# Substitutions in a nanobody against a CinA C-terminal domain-containing protein

The target was a CinA C-terminal domain-containing protein from Alphaproteobacteria.

Target sequence: MPGASAYFLGGAVVYTRDARRVLMDISDEGMKGFRSSSEPYAKLLAEQMRSRFNCDWGLSETGAAGPTGNRYGDAAGHSCMAVAGPAAEVITLETGGNDRLANMQVFAATALKLLLRKLSE

Starting nanobody, numbered sequentially along the chain: EVQLVESGGGLVRAGGSLRLSCAASLRNSGLRIQIYGWFRQDPGKEREFVAAILSNDGDTSYPDSVKGRFTISKDNARNAVYLQMNNLKPEDTAVYYCAVLVLDGGSGLLLAYWGQGTQVTVSS

This is the structural model for those sequences.
């Protein structure tokens, strides 16, 4: 099929429960010992997406959009994001807010800007 | 689900200019372009990043090799991206590929789509 390739395939920002469940089911055995909303988990997701879709770059985000924090003690507005590829980085963001939609927009924008920065390195 | 059509390539003398265009056709109303980009490739070499622009706020990224000479721009209403290439050098000769990173709101996946490429040749 013209117009599609593996170069950026596999970047994921998981915003729906159905998409998260599909990704988690694919790698259940590999997920033991990790907790969501953490830097190690973000890194694992980015690397697994890159590997599973055989692409040059992987992008992930995992966090607590709100209005409440998560069971791990993270506040609402907490998120971890990772880029895997020729250049790699993992970061943690704290928005300080509890508005779920606002946080999801900031999480998405932050993850995409991380990818954009790593592409130019 | 996404088709990309590039245009604007050709033969130009060193020091000249070209403007590349790329239009994306999104076949599903749940698809949203997050990043538009341009890459280039010579035969036998790895594909090189040239420029990218975020669809939402227009932040751009360029490698040092083209910074100051190339400008990426977008038109979200047309799902289109452009690359203005000025002061072209023989080393800019390559096949240039348009790319988009698209969020599928139904599945939550972020997928890359590529055009077929357009040849740019810069003669000395």
């Amino acid at each position: 099929m013209p117009g599609a390739s593996a170069y950026f395939l596999g970047g994921a920002v998981v915003y729906t429960r159905d998409a998260r469940r599909v990704l988690m089911d694919i790698s259940d055995e590999g997920m033991k010992g990790f907790r969501s909303s953490s830097e190690p988990y973000a890194k694992l997701l980015a690397e697994q997406m890159r590997s599973r879709f055989n692409c040059d770059w992987g992008l992930s985000e995992t966090g607590a959009a709100g209005p409440t924090g998560n069971r791990y003690g993270d506040a609402a507005g907490h998120s971890c994001m990772a880029v895997a590829g020729p250049a790699a980085e993992v970061i943690t963001l704290e928005t300080g807010g509890n508005d779920r939609l606002a946080n999801m927009q900031v999480f998405a924008a932050t993850a995409l800007k991380l990818l954009l920065r790593k592409l130019s390195e | 689900e996404v088709q990309l059509v590039e245009s604007g390539g050709g033969l130009v003398r060193a020091g000249g200019s070209l403007r590349l265009s790329c239009a994306a056709s999104l076949r599903n109303s749940g698809l949203r372009i997050q990043i538009y980009g341009w890459f280039r490739q010579d035969p036998g070499k790895e594909r090189e990043f040239v420029a990218a622009i975020l669809s939402n706020d227009g932040d751009t990224s360029y490698p040092d090799s083209v910074k100051g000479r190339f400008t990426i721009s977008k038109d979200n209403a047309r799902n289109a991206v452009y690359l203005q290439m000025n002061n072209l050098k023989p080393e800019d000769t390559a096949v240039y590929y348009c790319a988009v990173l698209v969020l599928d709101g139904g599945s939550g996946l972020l997928l890359a789509y590529w055009g077929q490429g357009t040849q740019v040749t810069v003669s000395s």

All structures and binding effects here are computed estimates that experiments would have to confirm.

## Candidate 1: L110N+L111I

Scoring placed L110N+L111I about level with the starting design in predicted binding, so the start remained the reference. In CDR3, L110 had rested against target G11 and shared a backbone hydrogen bond with it. N110 only grazed that strand, and position 111 made no steady contact either way. The pose shifted, and binder L109 took over from F39 and W114 against target F8, which may have offset the losses.

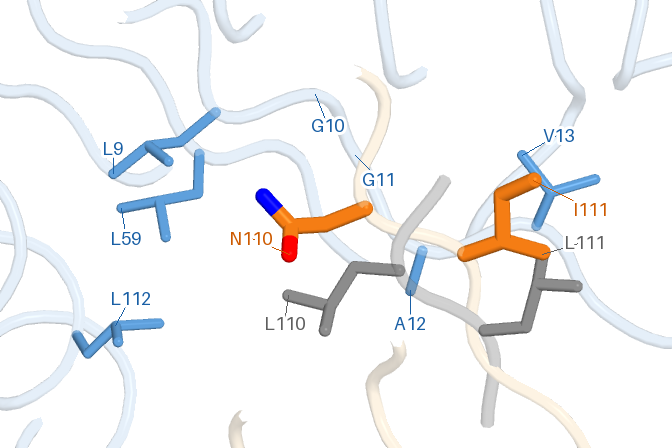
L110N+L111I near target L9 to V13, with old side chains in gray, new ones in orange and target residues in blue. Here and below, any dashes link polar atoms that lie close in one sampled model; the text follows the consensus of the predictions, so the two can differ.

## Candidate 2: A52V+A112M

The model suggested that A52V+A112M left affinity lower than before. A52 in CDR2 had lightly touched target L116, and A112 in CDR3 had brushed target S5, F8 and L9. Larger side chains may have crowded these spots, but the candidate had no reliable pose in which to check that.

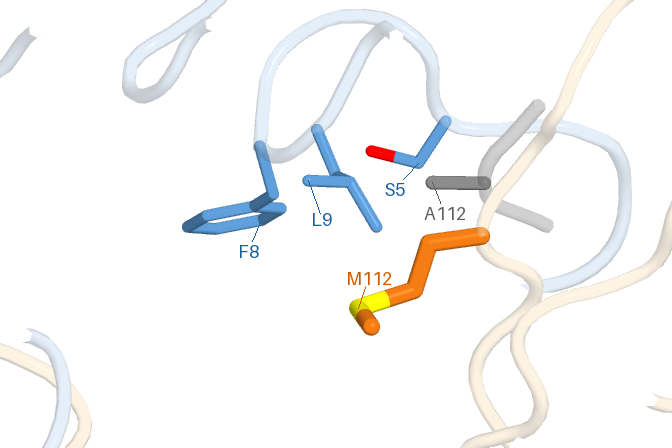
A112M beside target S5, F8 and L9.

## Candidate 3: D57N+Y113K

In the predictions, D57N+Y113K appeared to compromise binding severely. D57 in CDR2 had formed a salt bridge with target K113, which neutral asparagine cannot do, while binder Y113 had only skimmed target A4. Losing the charge pair was a plausible cause, although neither substitution was tried alone and no dependable pose emerged.

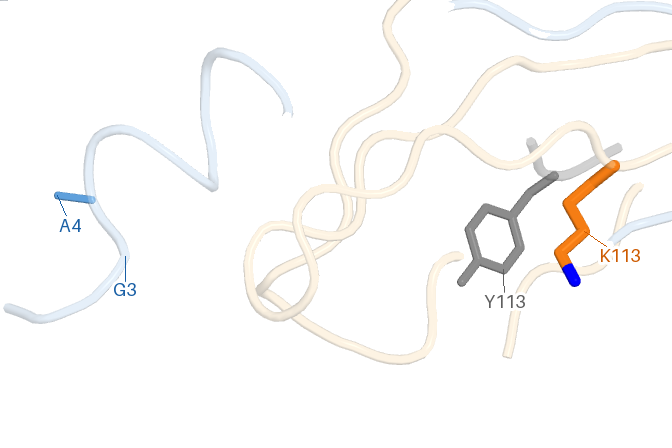
Y113K beside target G3 and A4.

## Candidate 4: L54A+G105V+Y113V

Predicted binding for L54A+G105V+Y113V fell below the reference. L54 in CDR2 had lain across target L112, K113 and L116 on a helix, and alanine would cover much less of that surface. Binder G105 and Y113 had made little or no contact, so L54A was the natural suspect, but the complex was too uncertain to assign blame.

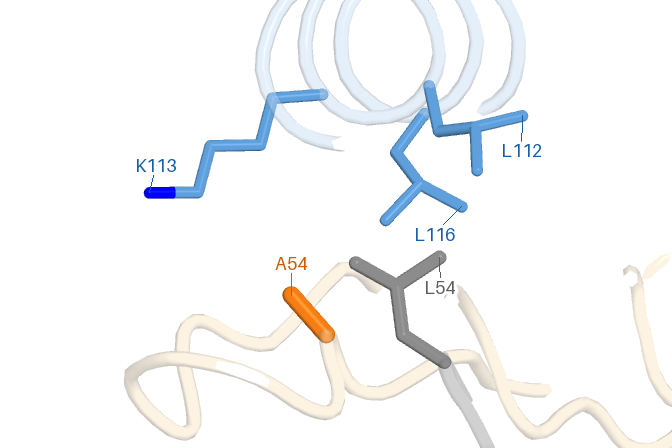
L54A facing target L112, K113 and L116.

## Candidate 5: G108R+L110Y+L111I

The model indicated that G108R+L110Y+L111I raised affinity, and this candidate became the reference. R108 packed against target V13, which glycine had scarcely reached. Y110 lay over target G10 and G11 and extended to target L112, though without the earlier backbone hydrogen bond. Binder I111 brushed target L9, and binder A52 settled against target L116.

Glycines leave a strand's surface exposed, which could suit a flat aromatic ring. Still, the gain belonged to all three substitutions together.

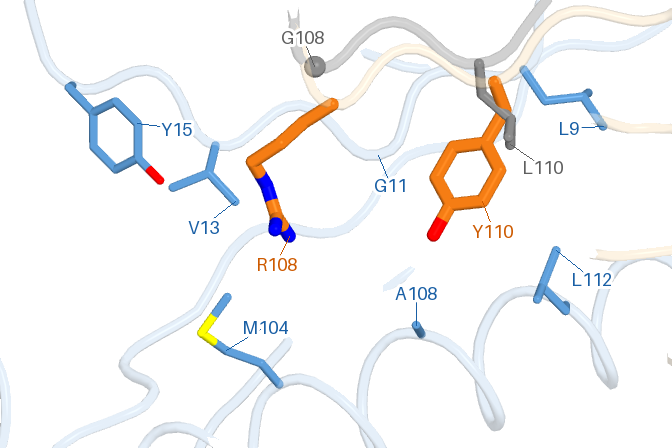
L110Y and G108R near target G11, V13, Y15 and L112.

## Candidate 6: L101I+L109S

As computed, L101I+L109S appeared to weaken binding. In CDR3, I101 packed against target L9 just as leucine had, and position 109 exchanged a faint contact with target M49 for one with target G11. These small differences did not clearly explain the decline.

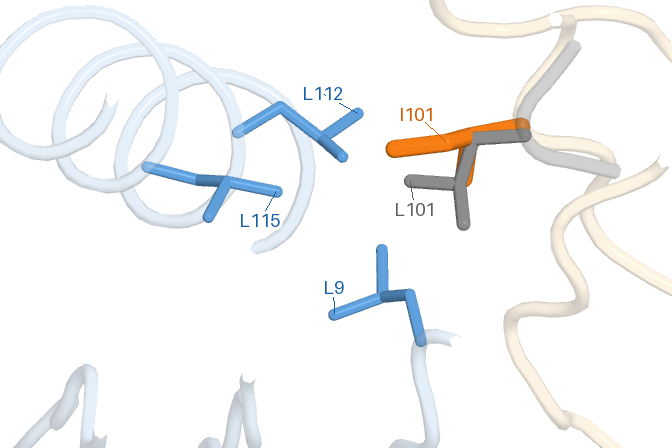
L101I near target L9, L112 and L115.

## Candidate 7: I35Y+D57W+S61T

Scoring put I35Y+D57W+S61T far below the reference in predicted binding, with no trustworthy pose. All three positions had engaged the target helix: I35 in CDR1 against target L112 and L116, D57 through its salt bridge with target K113, and S61 through a hydrogen bond to the backbone of target L116. Added bulk and a lost negative charge could both have disrupted that fit.

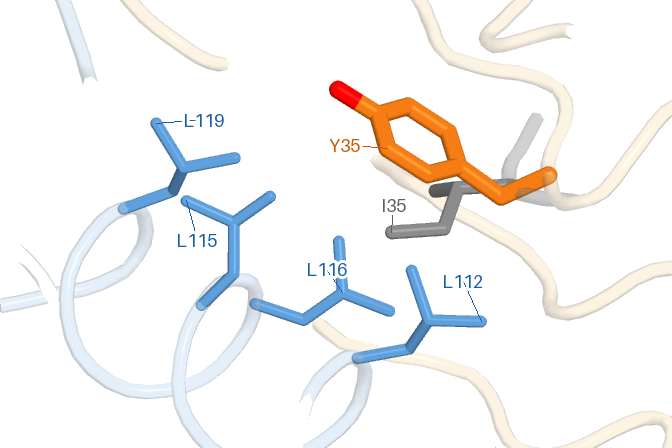
I35Y facing target L112, L115, L116 and L119.

## Candidate 8: Q34A+L101S+A112F

Modelled affinity was lower after Q34A+L101S+A112F. Shortening Q34 removed its contact with target L112, and S101 no longer reached target L9. Binder F112 now packed against that leucine, but D59 lost its salt bridge with target K113 and Y110 lost its packing against target G11. The new aromatic contact apparently could not make up for losses on both helix and strand.

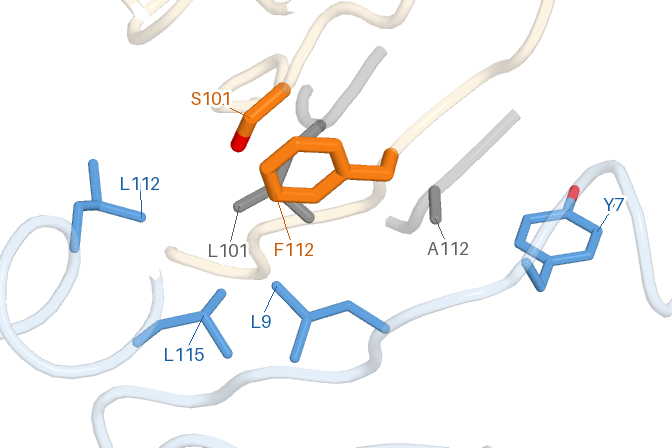
A112F and L101S near target Y7, L9, L112 and L115.

## Candidate 9: S61R+R108M

By the model's estimate, S61R+R108M appeared to hurt binding. R61 stretched along target L116, R117 and S120 and hydrogen-bonded to the last, but gave up serine's bond to the backbone of target L116. M108 only skimmed target V13, where arginine had packed. Either loss might have outweighed the longer reach of R61.

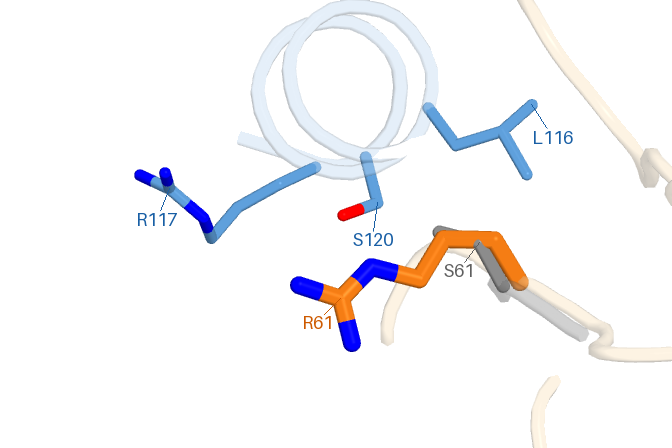
S61R alongside target L116, R117 and S120.

## Candidate 10: I35K+L101R

I35K+L101R ranked far below the reference in computed binding, and the nanobody could not be placed with confidence. I35 had contacted target L112 and L116, and L101 had contacted target L9. Both substitutions aimed a positive charge at leucines. Burying a charge without a partner is costly, which probably explained the drop.

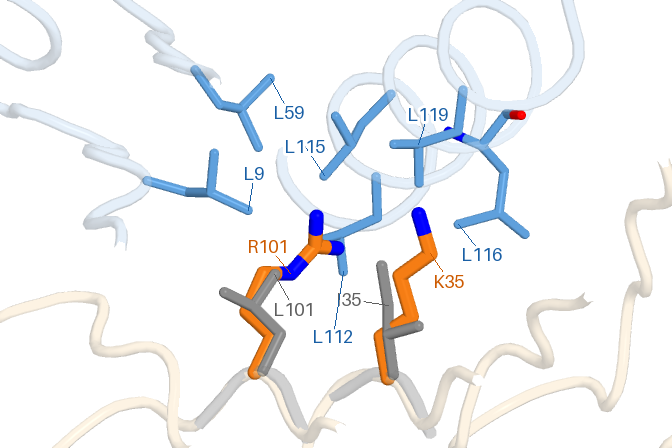
L101R and I35K laid onto the earlier design's pose, near target L9, L112, L115 and L116.

## Candidate 11: N56F+A112S

The model suggested that N56F+A112S left affinity higher, and it was carried forward as the reference. N56 in CDR2 had made no lasting contact, whereas F56 lay against target A109 and K113. An alanine methyl group and a lysine's hydrocarbon stem both offer a ring some nonpolar surface. Binder A112 had merely brushed target A6, but S112 packed against target F8 and hydrogen-bonded to the backbone of target L9.

Elsewhere, R108 gained packing and a hydrogen bond with target Y15, while D59 lost its salt bridge with target K113.

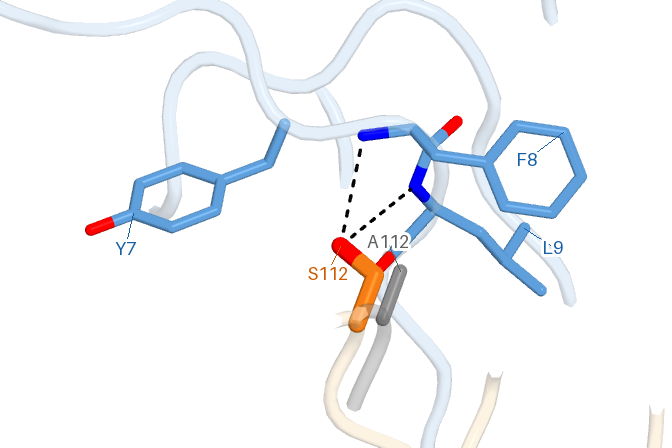
A112S beside target Y7, F8 and L9.

## Candidate 12: T60V+S112A

In the predictions, T60V+S112A appeared to compromise binding. Binder position 60 grazed target L116 both before and after. A112 kept the contact with target F8 but lost the hydrogen bond to target L9. The pose also moved, separating L101 from target L9 and breaking a bond between S61 and target S120. This suggested that the serine hydroxyl helped position the loop, though T60V could have contributed.

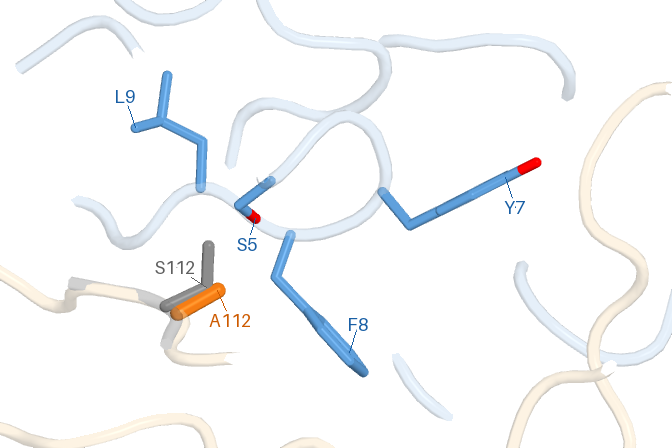
S112A near target S5, Y7, F8 and L9.

## Candidate 13: F56L+Y110F+S112E

Scoring placed F56L+Y110F+S112E below the reference in predicted affinity. L56 retained only a faint contact with target A109. F110 preserved the backbone hydrogen bond that Y110 by now made with target G11, and added contact with target L59. E112 packed along target Y7 to L9 and bonded to the backbone of target F8, but its carboxylate sat near target D56. That repulsion and the thinner cover on the helix were the likeliest costs.

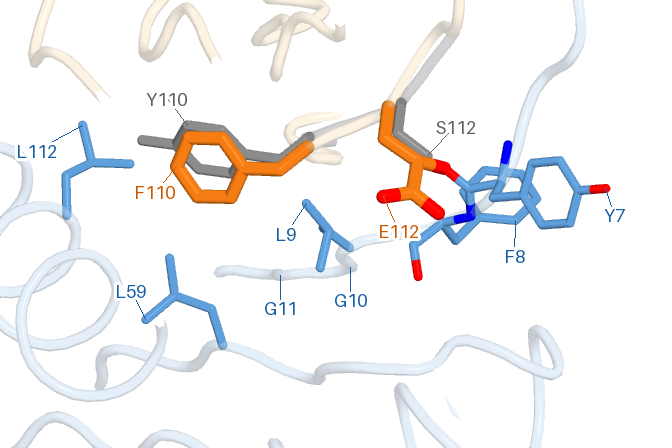
Y110F and S112E near target Y7 to G11, L59 and L112.

## Candidate 14: S61P+Y110K

The model gave S61P+Y110K much lower affinity and no credible pose. S61 had hydrogen-bonded to target L116 and S120, and proline has neither a hydroxyl nor a backbone NH to donate. Y110K replaced a ring lying over target G11 and L112 with a flexible, charged chain. Either change could have been damaging.

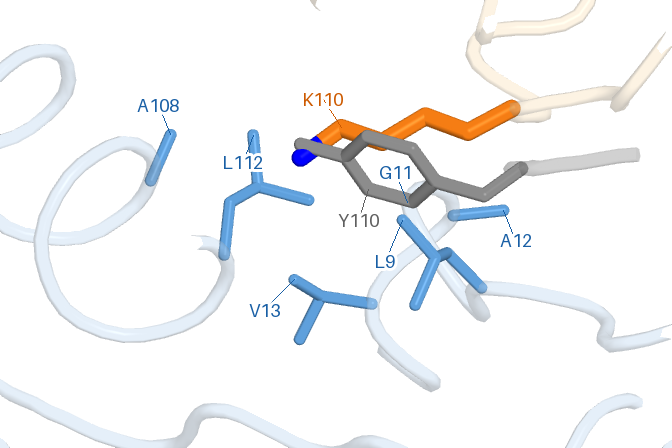
Y110K near target L9, G11, V13 and L112.

## Candidate 15: I35L+D59E

As computed, I35L+D59E appeared to boost binding, making it the new reference. D59 had been only loosely in touch with target K113 and L116. E59 packed against both and restored the salt bridge to the lysine, plausibly because glutamate reaches one carbon farther. L35 traded isoleucine's firmer packing for light contacts with target L9, L115, L116 and L119. The contacts pointed toward D59E, but no candidate separated the pair.

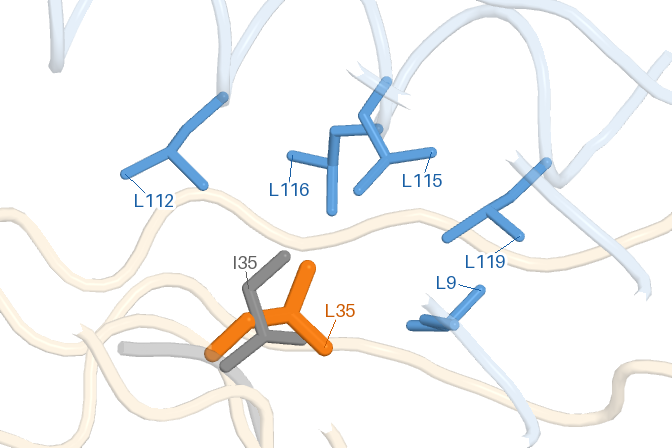
I35L among target L9, L112, L115, L116 and L119.

## Candidate 16: Y36F+R108M

Y36F+R108M came out about level with the reference in predicted binding and was not kept. Binder position 36 had no steady contact with either residue. M108 retained packing and a backbone hydrogen bond with target V13, while losing arginine's contacts with target Y15 and M104. Backbone pairing may have mattered more here than the side chain's tip; in candidate 9, M108 had lacked that pairing.

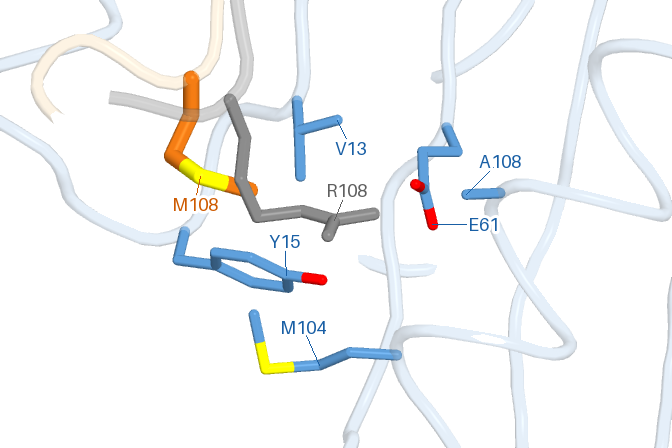
R108M near target V13, Y15 and M104.

## Candidate 17: I53L+I111L

The model suggested that I53L+I111L reduced affinity. I53 in CDR2 had grazed target L116 and I111 had packed against target Y7, but neither leucine held a steady contact. Since the two amino acids are isomers, the position of the branch was a likelier cause than size or hydrophobicity.

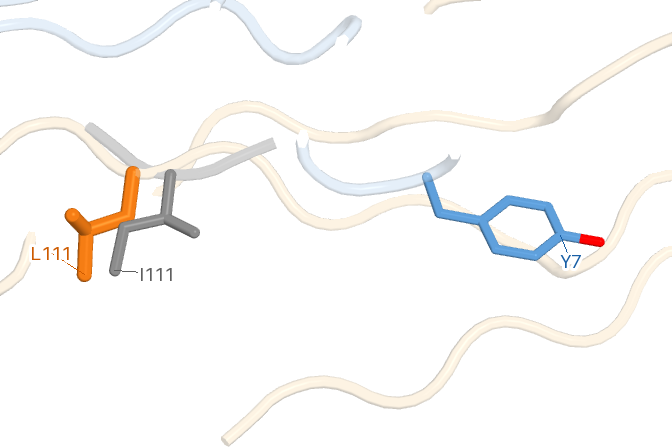
I111L beside target Y7.

## Candidate 18: L101M+Y110T

By the model's estimate, L101M+Y110T appeared to weaken binding. M101 still contacted target L9. T110 kept the backbone hydrogen bond with target G11 but lost the ring's packing, suggesting that the bond alone was not enough. Binder S112 also lost a hydrogen bond to the backbone of target F8, and R108 came near the like charge of target R100.

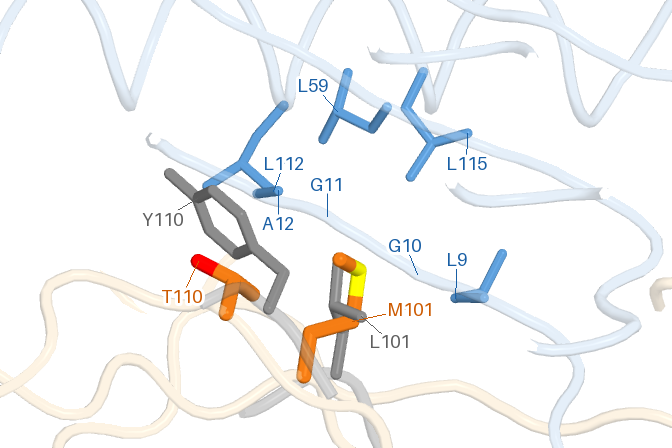
Y110T and L101M near target L9 to A12, L59 and L112.

## The resulting design

Candidate 15 was the best overall, with far better predicted binding than the start and a confidently modelled interface. It carried I35L+N56F+D59E+G108R+L110Y+L111I+A112S.

Final sequence: EVQLVESGGGLVRAGGSLRLSCAASLRNSGLRIQLYGWFRQDPGKEREFVAAILSFDGETSYPDSVKGRFTISKDNARNAVYLQMNNLKPEDTAVYYCAVLVLDGGSRLYISYWGQGTQVTVSS

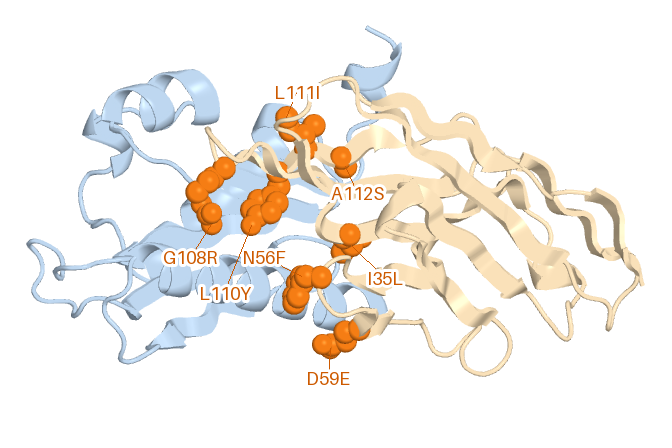
The whole final complex, with the target in pale blue, the binder in pale orange and side chains that differ from the start as orange spheres.

## What this target wants from a binder

On the target helix from A109 to S120, the predictions favored nonpolar cover from binder L54 and F56, with acidic D57 and E59 pairing with target K113. They also favored a small hydrogen-bonding serine at binder position 61.

Along target Y7 to Y15, they favored a CDR3 that bonded to the target backbone through positions 108, 110 and 112. The preferred side chains were leucine at 101, a long chain at 108, an aromatic ring at 110, isoleucine at 111 and serine at 112. The unvaried framework also took part: F39, R47 and W114 surrounded target F8, R47 paired with target D56, and F49 covered target L119 and S120.

The predictions disfavored positive charges at binder positions 35, 101 and 110, an acid at 112, loss of the acid at 57, replacement of S61, and smaller side chains at 54 and 56. Every candidate combined substitutions, so these single-position preferences remain inferences.